# Refining a minibinder for a malectin-like domain

## The target and the starting design

The target is a malectin-like domain-containing protein from Brassicaceae; the sequence shown may be one domain of it. Such domains are best known from plant receptor kinases.

Target sequence: MAVSPLIKFFCLINAKTAMIPTNASQTLNLDWILNNITAQSYIYMHFAEIQNLEANQIREFNITYNGGLLWYDFFRPSKLSTTIIYNPRAVSSPDGKFNFTFTVTGNSSLPPLINGLEIYSLGFFTA

The binder is a 65-residue minibinder.

Starting design: QLQIIIIFFAYSNGSDEERKRLLREAKKAKKKIAKRFKNSKKKAKLEIKEDDGKLMITLTLDIDF

In silico complex, binder last:
């Protein structure tokens, strides 16, 4: 299945808004659970800077999942365009749970953000 | 079986205009996706949650080929 048209559409509507941690926390968490634990998933995370950064401001964070597995490190969103970070090979979880953590680096003066999330899970039918 | 979960994130600092815009775009997205899969067995759910000034719009599609 081609996912390009949906990604392009959501990039257009997501580039202007983002989820940021409440109370300027240094950590953002996203969790979800798939009913089918055999499902293979492609996860597309959309990132864009939504503010003009001043000279003393840096937004930089690491992305880990499911107990600290590395997804991407030292990421800085761009104001110029949306960056999509995705897994090139399908991922699964033994219990169907996915826990993503976005944690600022020591360089960061701003909290993590994410603008959009697309999850495509393919599994076999189980009666 | 294919499950597509699409989540829109918005930080809404009380701007009614921004919230209205996001809701309009979410409804447009639901229509576009429904048209693309109109000939397939599918279930689609659009959920809108607001918590502490943050708007999260979730579109879930379960598609049976």
């Amino acid at each position: 299945m081609a996912v390009s048209p949906l990604i392009k559409f959501f990039c257009l509507i997501n580039a202007k808004t983002a989820m940021i941690p409440t109370n300027a926390s240094q950590t953002l968490n996203l969790d979800w659970i798939l009913n089918n634990i055999t499902a293979q998933s492609y996860i597309y995370m959309h990132f864009a800077e939504i503010q003009n950064l001043e000279a003393n401001q840096i937004r930089e964070f690491n992305i880990t999942y499911n107990g600290g597995l590395l997804w991407y490190d030292f990421f800085r969103p761009s104001k110029l365009s949306t960056t999509i970070i995705y897994n090139p090979r399908a991922v699964s979880s033994p219990d169907g749970k996915f826990n993503f953590t976005f944690t600022v680096t020591g360089n960061s003066s701003l909290p993590p953000l994410i603008n959009g999330l697309e999850i495509y899970s393919l599994g076999f039918f189980t009666a | 079986q294919l499950q597509i979960i699409i989540i829109f994130f918005a930080y809404s600092n009380g701007s009614d205009e921004e919230r209205k815009r996001l809701l309009r775009e979410a409804k447009k997205a639901k229509k576009k996706i429904a048209k693309r899969f109109k000939n397939s067995k599918k279930k689609a759910k659009l959920e809108i949650k607001e918590d502490d000034g943050k708007l999260m719009i979730t579109l879930t599609l379960d598609i049976d080929f």

Every structure here is a computed model, and whether a change helped or hurt binding was likewise predicted, not tested at the bench.

In the starting model, the binder's first strand lay along the target strand running from Asn115 to Gly123. Backbone hydrogen bonds joined binder Gln1, Gln3, Ile5 and Ile7 to target Gly123, Ser121, Ile119 and Leu117. Binder Phe9 sat among target Met19, Leu30, Ile114 and Leu117, and its backbone bonded to Thr17. The binder's first helix covered target loop residues, with Leu22 on Thr17 and Ala29 on target Phe9 and Phe10. From the third strand, Lys54 reached Thr22 and the backbone of Ile20.

## I4W + A10N

Both replacements fell in the first strand. Ile4 packed against target Tyr120, while Ala10 made only slight contact with Thr17 and Ala18. Would a larger aromatic at 4 and a polar side chain at 10 be tolerated?

The mutant was a poorer predicted binder, and the starting design was kept. No reliable placement came out of the model, so contacts cannot explain the result. One possibility is that bulkier side chains fit poorly at one or both positions.

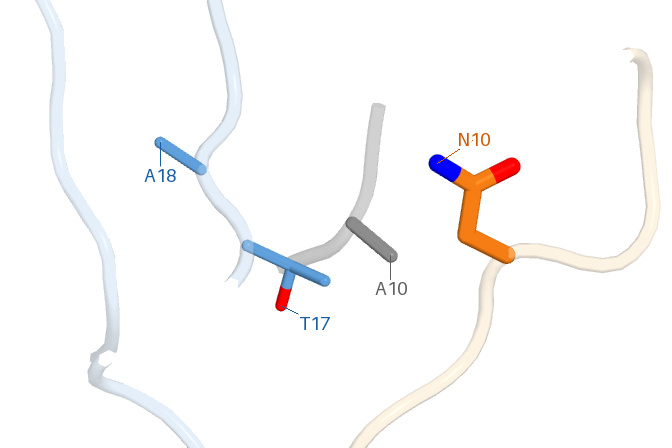
Close-up of A10N near target Thr17 and Ala18, with the mutant laid onto the earlier design's pose; the old side chain is gray, the new one orange and the target's residues blue. Throughout, dashed lines are the polar contacts of just the one model drawn; the text counts only contacts that most of the models share.

## A10G + I33F

Here Ala10 lost its methyl group, and helix residue Ile33, which packed on target Leu6, became an aromatic.

Predicted affinity rose by a large margin, and both replacements were carried forward. The binder shifted on the target. Phe33 now packed on target Ile7 and Phe10, and binder Phe9 gained a backbone pairing with Asn115 and contact with Ala18. Glu18 settled against Lys16, though Leu22 and Lys54 lost some packing. Aromatic contact with Phe10 may have contributed, but the two replacements cannot be separated.

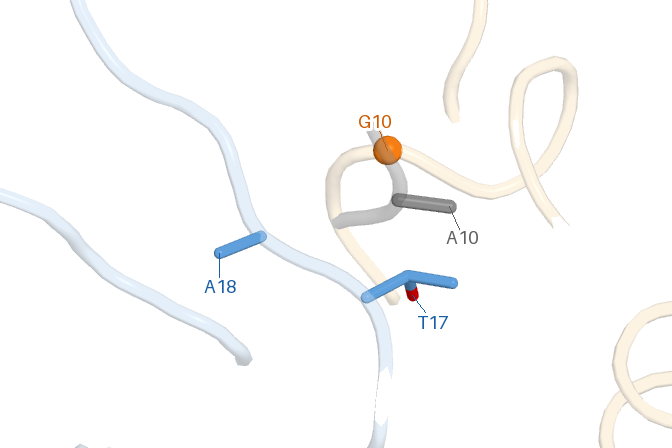
Close-up of A10G with target Thr17 and Ala18.

## L2R + I6L

Leu2 lay lightly against target Ser121 and Leu122. Ile6 packed on Phe10, Cys11 and Glu118. This mutant put a positive charge at 2 and a differently branched side chain at 6.

By the computed score it was far inferior to the best design so far, which stood unchanged. Arg2 packed on Leu122, but Leu6 no longer touched Cys11, and Phe9 lost its pairing with Asn115. A charged side chain on greasy Leu122 is a likely poor match, though the shifted pose blurs the cause.

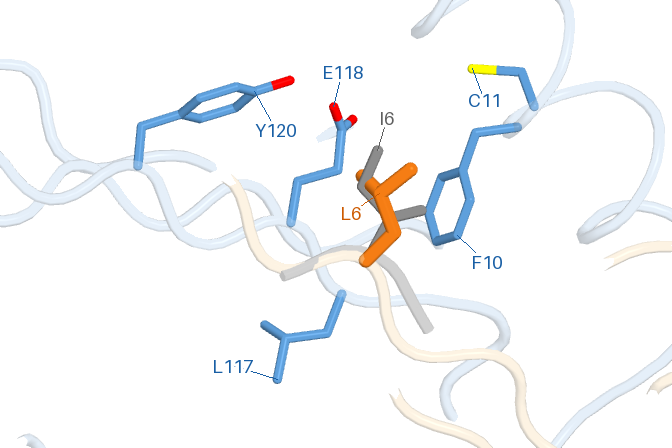
Close-up of I6L with target Phe10, Cys11, Leu117, Glu118 and Tyr120.

## F8Q + F33L + I63Y

Phe8 packed on target Cys11, Phe33 on Ile7 and Phe10, and third-strand Ile63 made slight contact with Leu122.

Predicted affinity was much lower, so none of the three was adopted. Gln8 packed on Ile13 and its side chain formed hydrogen bonds with Asn14, Thr17 and the backbone of Asn115. Leu33 lost Phe10, and Tyr63 held no lasting contact. The new polar bonds apparently did not repay the loss of two aromatic side chains.

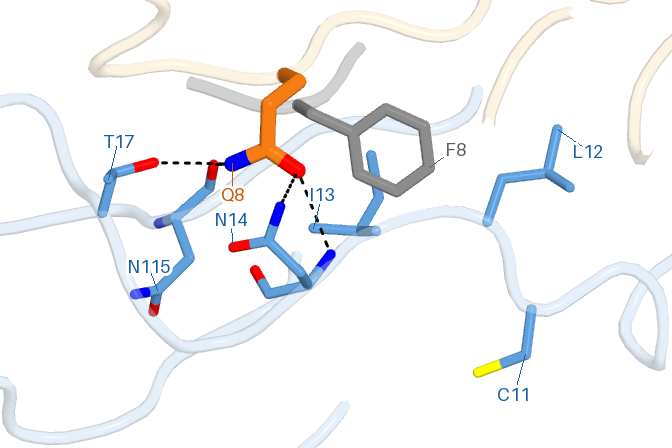
Close-up of F8Q with target Cys11, Leu12, Ile13, Asn14, Thr17 and Asn115.

## L22K + D62E

Leu22, on the first helix, rested lightly on target Leu12 and Thr17. Asp62, in the third strand, had no lasting contact, and its replacement kept the negative charge.

The mutant was a far poorer predicted binder, and the best design so far remained in place. Its position on the target could not be modelled with confidence. Lysine's charge beside Leu12 is a plausible problem, but that is conjecture.

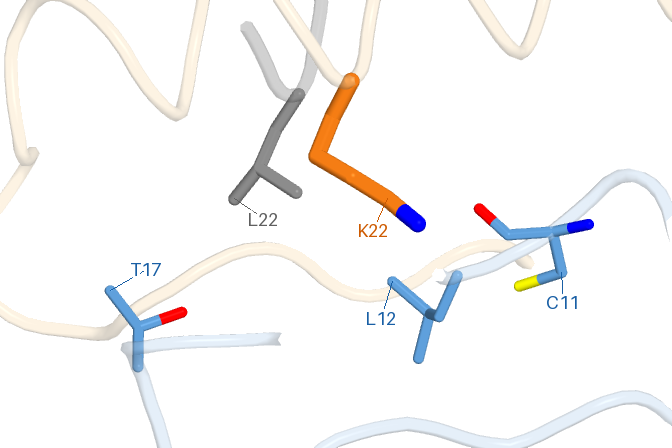
Close-up of L22K near target Cys11, Leu12 and Thr17, with the mutant laid onto the earlier design's pose.

## I6V + E25K

Ile6 again faced Phe10, Cys11 and Glu118; valine is one carbon shorter. On the helix, Glu25 only grazed Phe10, and lysine reversed its charge.

Predicted affinity fell, and neither replacement was kept. Val6 held Phe10 and Glu118 but lost Cys11. Lys25 actually gained contacts, packing on Ile13 and bonding through its side chain to the backbone of Leu12. The smaller side chain at 6 may have cost some packing; the gains at 25 evidently did not compensate.

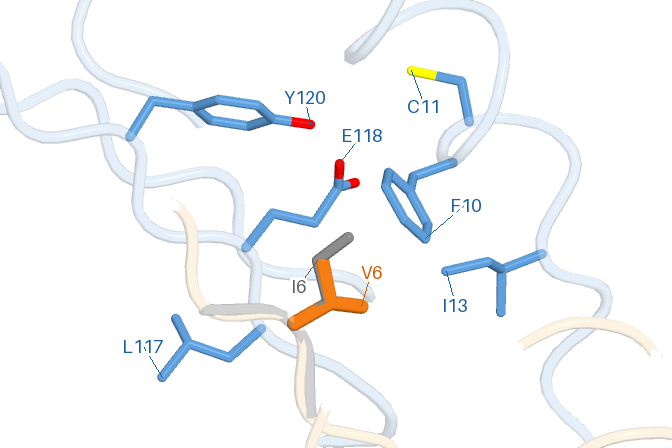
Close-up of I6V with target Phe10, Cys11, Ile13, Leu117, Glu118 and Tyr120.

## Y11M + E18K + E25Y

Tyr11 made slight contact with Thr17, and Glu25 with Phe10. Glu18 was more engaged: it packed on target Lys16 and its side chain bonded to that residue's backbone.

The outcome was a large drop in predicted affinity, leaving the best design so far as it was. The model offered no dependable pose. Lysine at 18 would put two positive charges close together, a likely source of repulsion, but the other two replacements may share the blame.

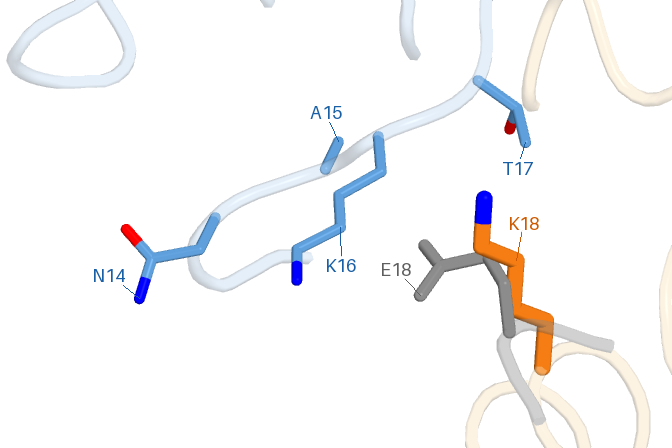
Close-up of E18K near target Asn14, Ala15, Lys16 and Thr17, with the mutant laid onto the earlier design's pose.

## Q3K + F9P

Gln3 paired with Ser121 through its backbone. Phe9 was the most buried-looking contact of the strand, packing on Ala18, Met19, Leu30, Ile114, Asn115, Gly116 and Leu117, with backbone bonds to Thr17 and Asn115.

Far inferior by the computed score, this mutant was set aside. The binder moved to another part of the target, where Lys3 paired with Thr82 and Ile84 and Pro9 packed on Trp71, Asn87 and Val91. Proline generally suits a paired strand badly and lacks the aromatic ring, which probably weakened the original arrangement.

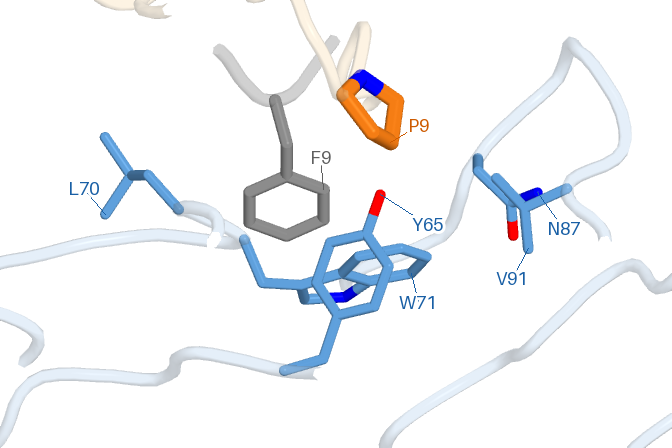
Close-up of F9P with target Tyr65, Leu70, Trp71, Asn87 and Val91, with the old binder laid onto the new pose.

## L2V + I63L + F65K

Leu2 and Ile63 both touched Leu122 lightly, and Leu2 also touched Ser121. The chain's last residue, Phe65, packed on target Phe124 and Phe125.

This was a poorer predicted binder, and the best design so far was retained. Val2 packed on Leu122 and Leu63 on Phe125, yet Lys65 held nothing steadily. Losing an aromatic side chain beside two target phenylalanines is the likeliest cost.

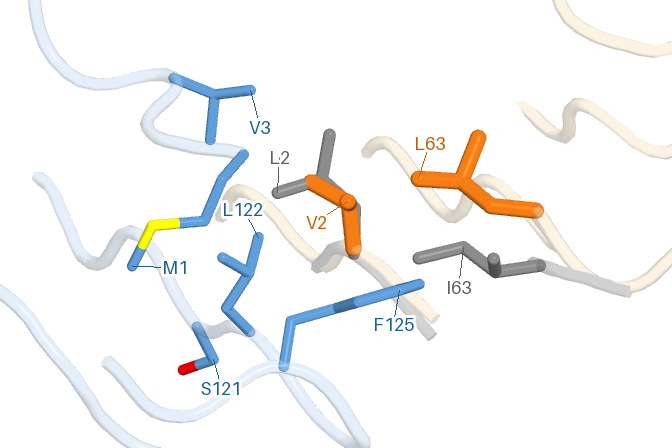
Close-up of L2V and I63L with target Met1, Val3, Ser121, Leu122 and Phe125.

## I5T + Y11N

Ile5 paired through its backbone with Ile119, and Tyr11 brushed Thr17. Both replacements introduced smaller, polar side chains.

Predicted affinity rose, and the mutant became the best design so far. Thr5 kept the pairing and packed on Ile119. Asn11 bonded to Ala18 through both its backbone and its side chain, while Lys54 and Met56 gained contact with Met19. Glu18 moved from Lys16 to Thr17. Asparagine's small polar side chain may suit the exposed backbone at Ala18, although the share owed to Thr5 is unknown.

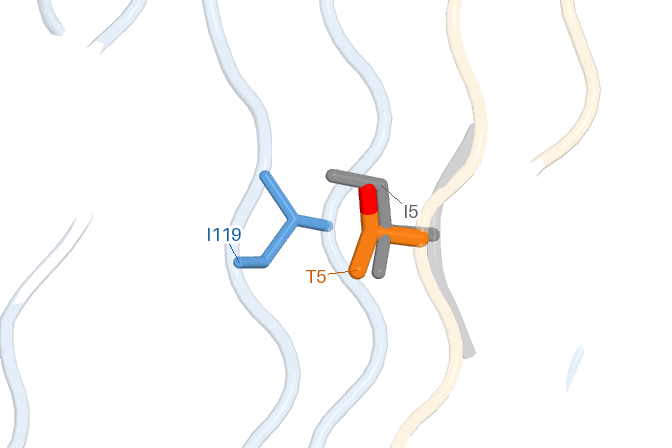
Close-up of I5T with target Ile119.

## Q1M + F8I + R21N

Gln1 paired with Gly123, and its side chain bonded to the backbone of Phe125. Phe8 now packed on Ile13, and helix residue Arg21 bonded to Thr17.

Predicted affinity was far lower, so all three were dropped. Met1 kept only the backbone pairing, Ile8 touched Ile13 and Asn115 slightly, and Asn21 had no steady contact. Each position lost something, most simply explained by side chains that were less polar, not aromatic or shorter.

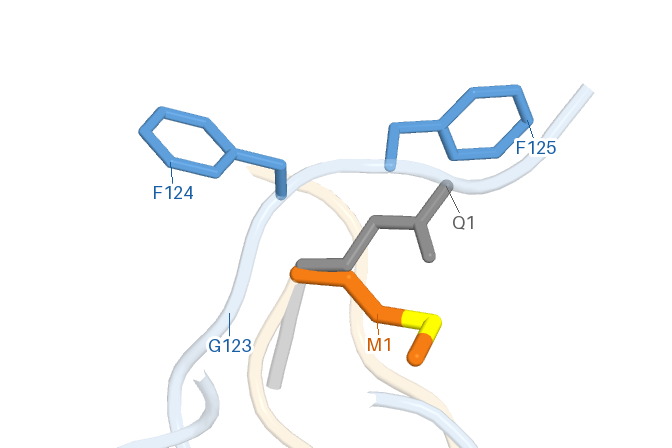
Close-up of Q1M with target Gly123, Phe124 and Phe125.

## Q1N + F9Y + L22N

Gln1 and Phe9 held the contacts already described, and Leu22 lay lightly on Thr17. Tyrosine keeps the ring of phenylalanine but adds a hydroxyl.

The mutant was much the poorer predicted binder and was not carried forward. With no trustworthy pose, the reason stays open; a polar hydroxyl among Met19, Leu30 and Ile114 may be unwelcome.

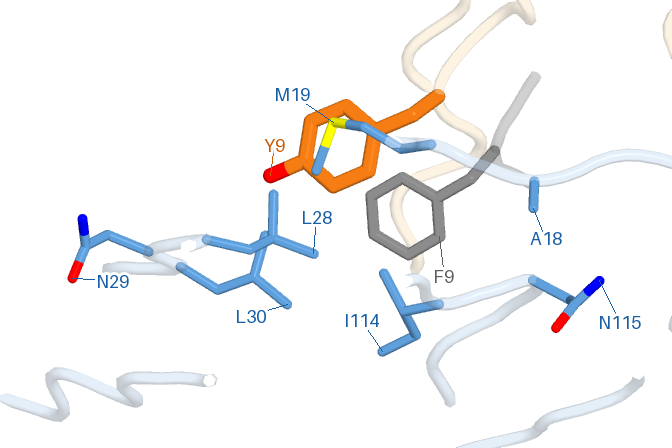
Close-up of F9Y near target Ala18, Met19, Leu28, Asn29, Leu30, Ile114 and Asn115, with the mutant laid onto the earlier design's pose.

## I6T + N11L + K28L

Ile6 packed on Ile13 and Glu118, and Asn11 bonded twice to Ala18. Lys28, on the helix, had no steady contact.

By the computed score the result was strongly inferior, and the best design so far stood. The pose was unresolved. Leucine cannot make the side-chain hydrogen bond that Asn11 made, which may be part of the explanation.

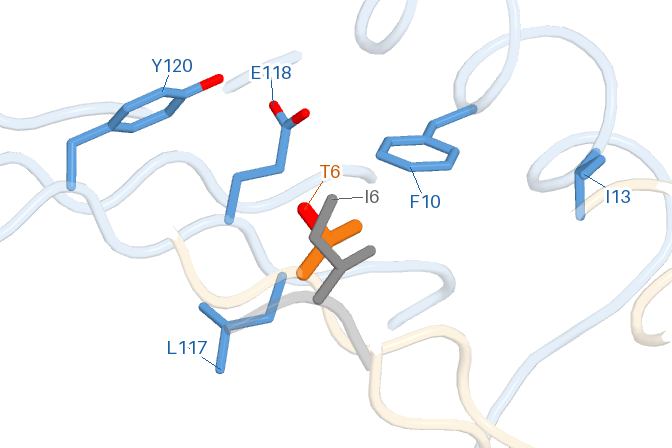
Close-up of I6T with target Phe10, Ile13, Leu117, Glu118 and Tyr120.

## F9V + K28Y

Phe9 still filled the same greasy surroundings, and Lys28 still touched nothing steadily.

Predicted affinity fell sharply; neither replacement was retained. The model did not settle on a pose, but valine is much smaller than phenylalanine and probably leaves space unfilled.

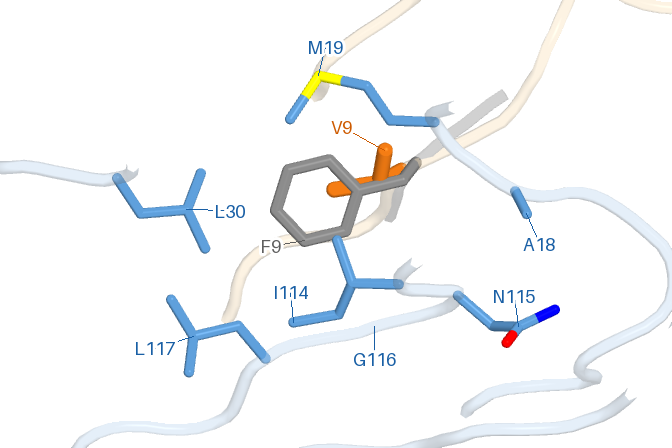
Close-up of F9V near target Ala18, Met19, Leu30, Ile114, Asn115, Gly116 and Leu117, with the mutant laid onto the earlier design's pose.

## E18V + F33I + D64Y

Glu18 packed on Thr17, and Phe33 on target Tyr120. Asp64, near the chain's end, had no steady contact. Isoleucine was the starting design's residue at 33.

The mutant was superior by the computed score and became the best design so far. Ile33 packed on Leu12, while Val18 and Tyr64 touched nothing lasting. Elsewhere, Asn11 gained Met19 and a side-chain bond to the backbone of Ile20, and Phe37 reached Phe10; Phe9 lost Ala18 and its pairing with Asn115. Greasy Ile33 matches Leu12, but the contacts do not show which replacement mattered.

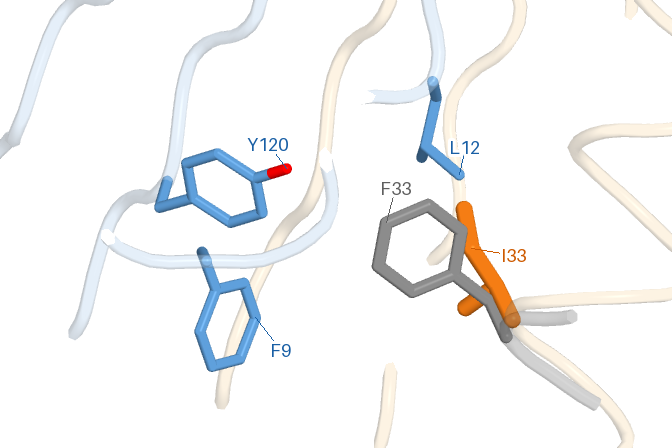
Close-up of F33I with target Phe9, Leu12 and Tyr120.

## Q3L + L22P

Gln3 paired with Ser121 and packed on Phe125. Leu22 touched Thr17 lightly from the helix.

Predicted affinity was lower, and the best design so far was kept. Leu3 preserved the pairing but lost Phe125, and Pro22 still grazed Thr17. Asn11 lost its pairing with Ala18 and its contacts with Met19 and Ile20, which may account for much of the fall.

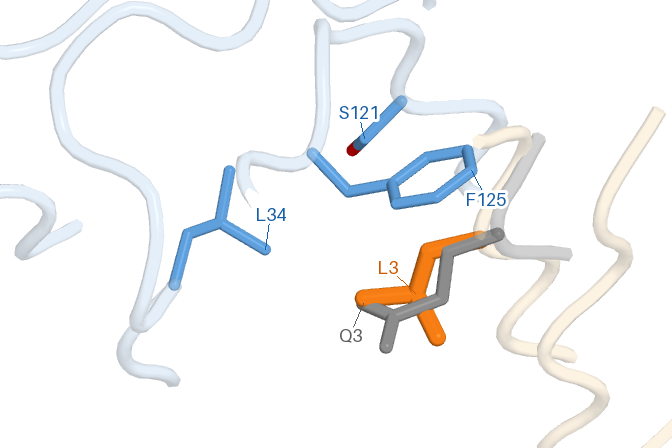
Close-up of Q3L with target Leu34, Ser121 and Phe125.

## Q3M + D52N

Gln3 was as before. Asp52, in a loop, formed hydrogen bonds with Thr22, one of them through its backbone.

Predicted affinity was essentially unchanged, and the mutant was not adopted. Met3 kept the pairing and packed on both Ser121 and Phe125, but Asn52 lost Thr22 and Asn11 lost Met19. Gains and losses may have roughly cancelled.

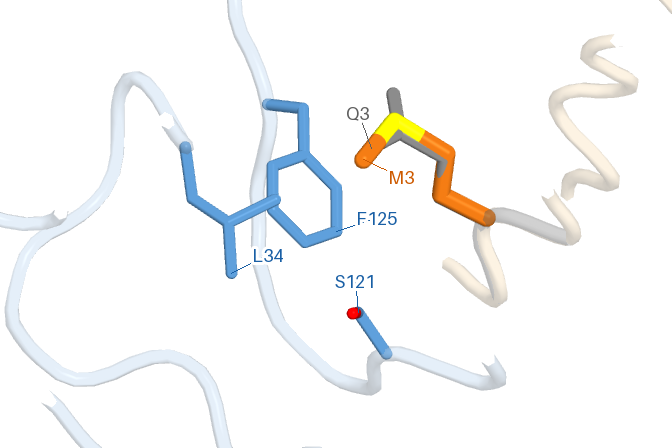
Close-up of Q3M with target Leu34, Ser121 and Phe125.

## The final design

The overall best was the E18V + F33I + D64Y mutant, which also carried I5T, A10G and Y11N. Its predicted affinity was far higher than that of the starting design, and its modelled interface was confident.

Final design: QLQITIIFFGNSNGSDEVRKRLLREAKKAKKKIAKRFKNSKKKAKLEIKEDDGKLMITLTLDIYF

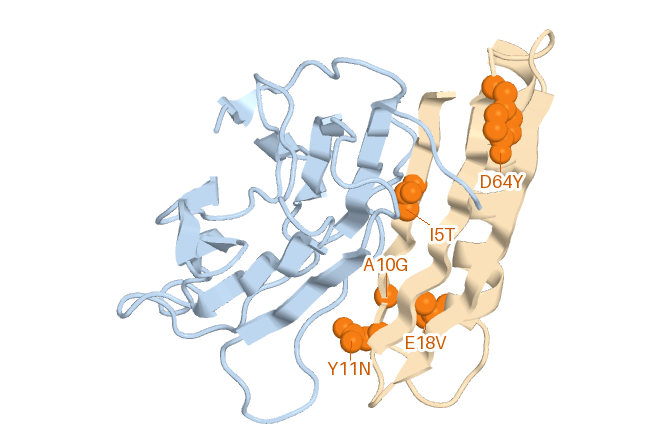
The whole final complex, with the target pale blue, the binder pale orange and the side chains that differ from the start shown as orange spheres.

## What this target wants from a binder

Every mutant combined replacements, so these lessons are what the predictions favor, not verdicts on single residues.

The interface rests on the binder's first strand, paired with target residues 117 to 123. At position 9 the predictions favor phenylalanine: proline, tyrosine and valine all appeared in much weaker predicted binders. Position 8 also seems to want phenylalanine over glutamine or isoleucine, and position 6 isoleucine over leucine, valine or threonine. Isoleucine at 4 suits Tyr120.

Small or polar residues have their place. Glycine at 10, threonine at 5 and asparagine at 11 all arrived in improved mutants, with Asn11 bonding to the target's 18 to 20 loop. Glutamine serves well at 1; at 3, methionine looked comparable but leucine did not.

On the helix, leucine at 22 looks safer than lysine, asparagine or proline. Position 33 wants a greasy side chain facing the target's loops, but isoleucine and phenylalanine each appeared in improved mutants, so the choice is unsettled. At the chain's end, phenylalanine at 65 appears preferable to lysine.

Best avoided are proline in the pairing strand, lost aromatics at 8 and 9, and added positive charge at 18, near target Lys16. New contacts alone are no guarantee: several mutants gained them and were still predicted to bind less well.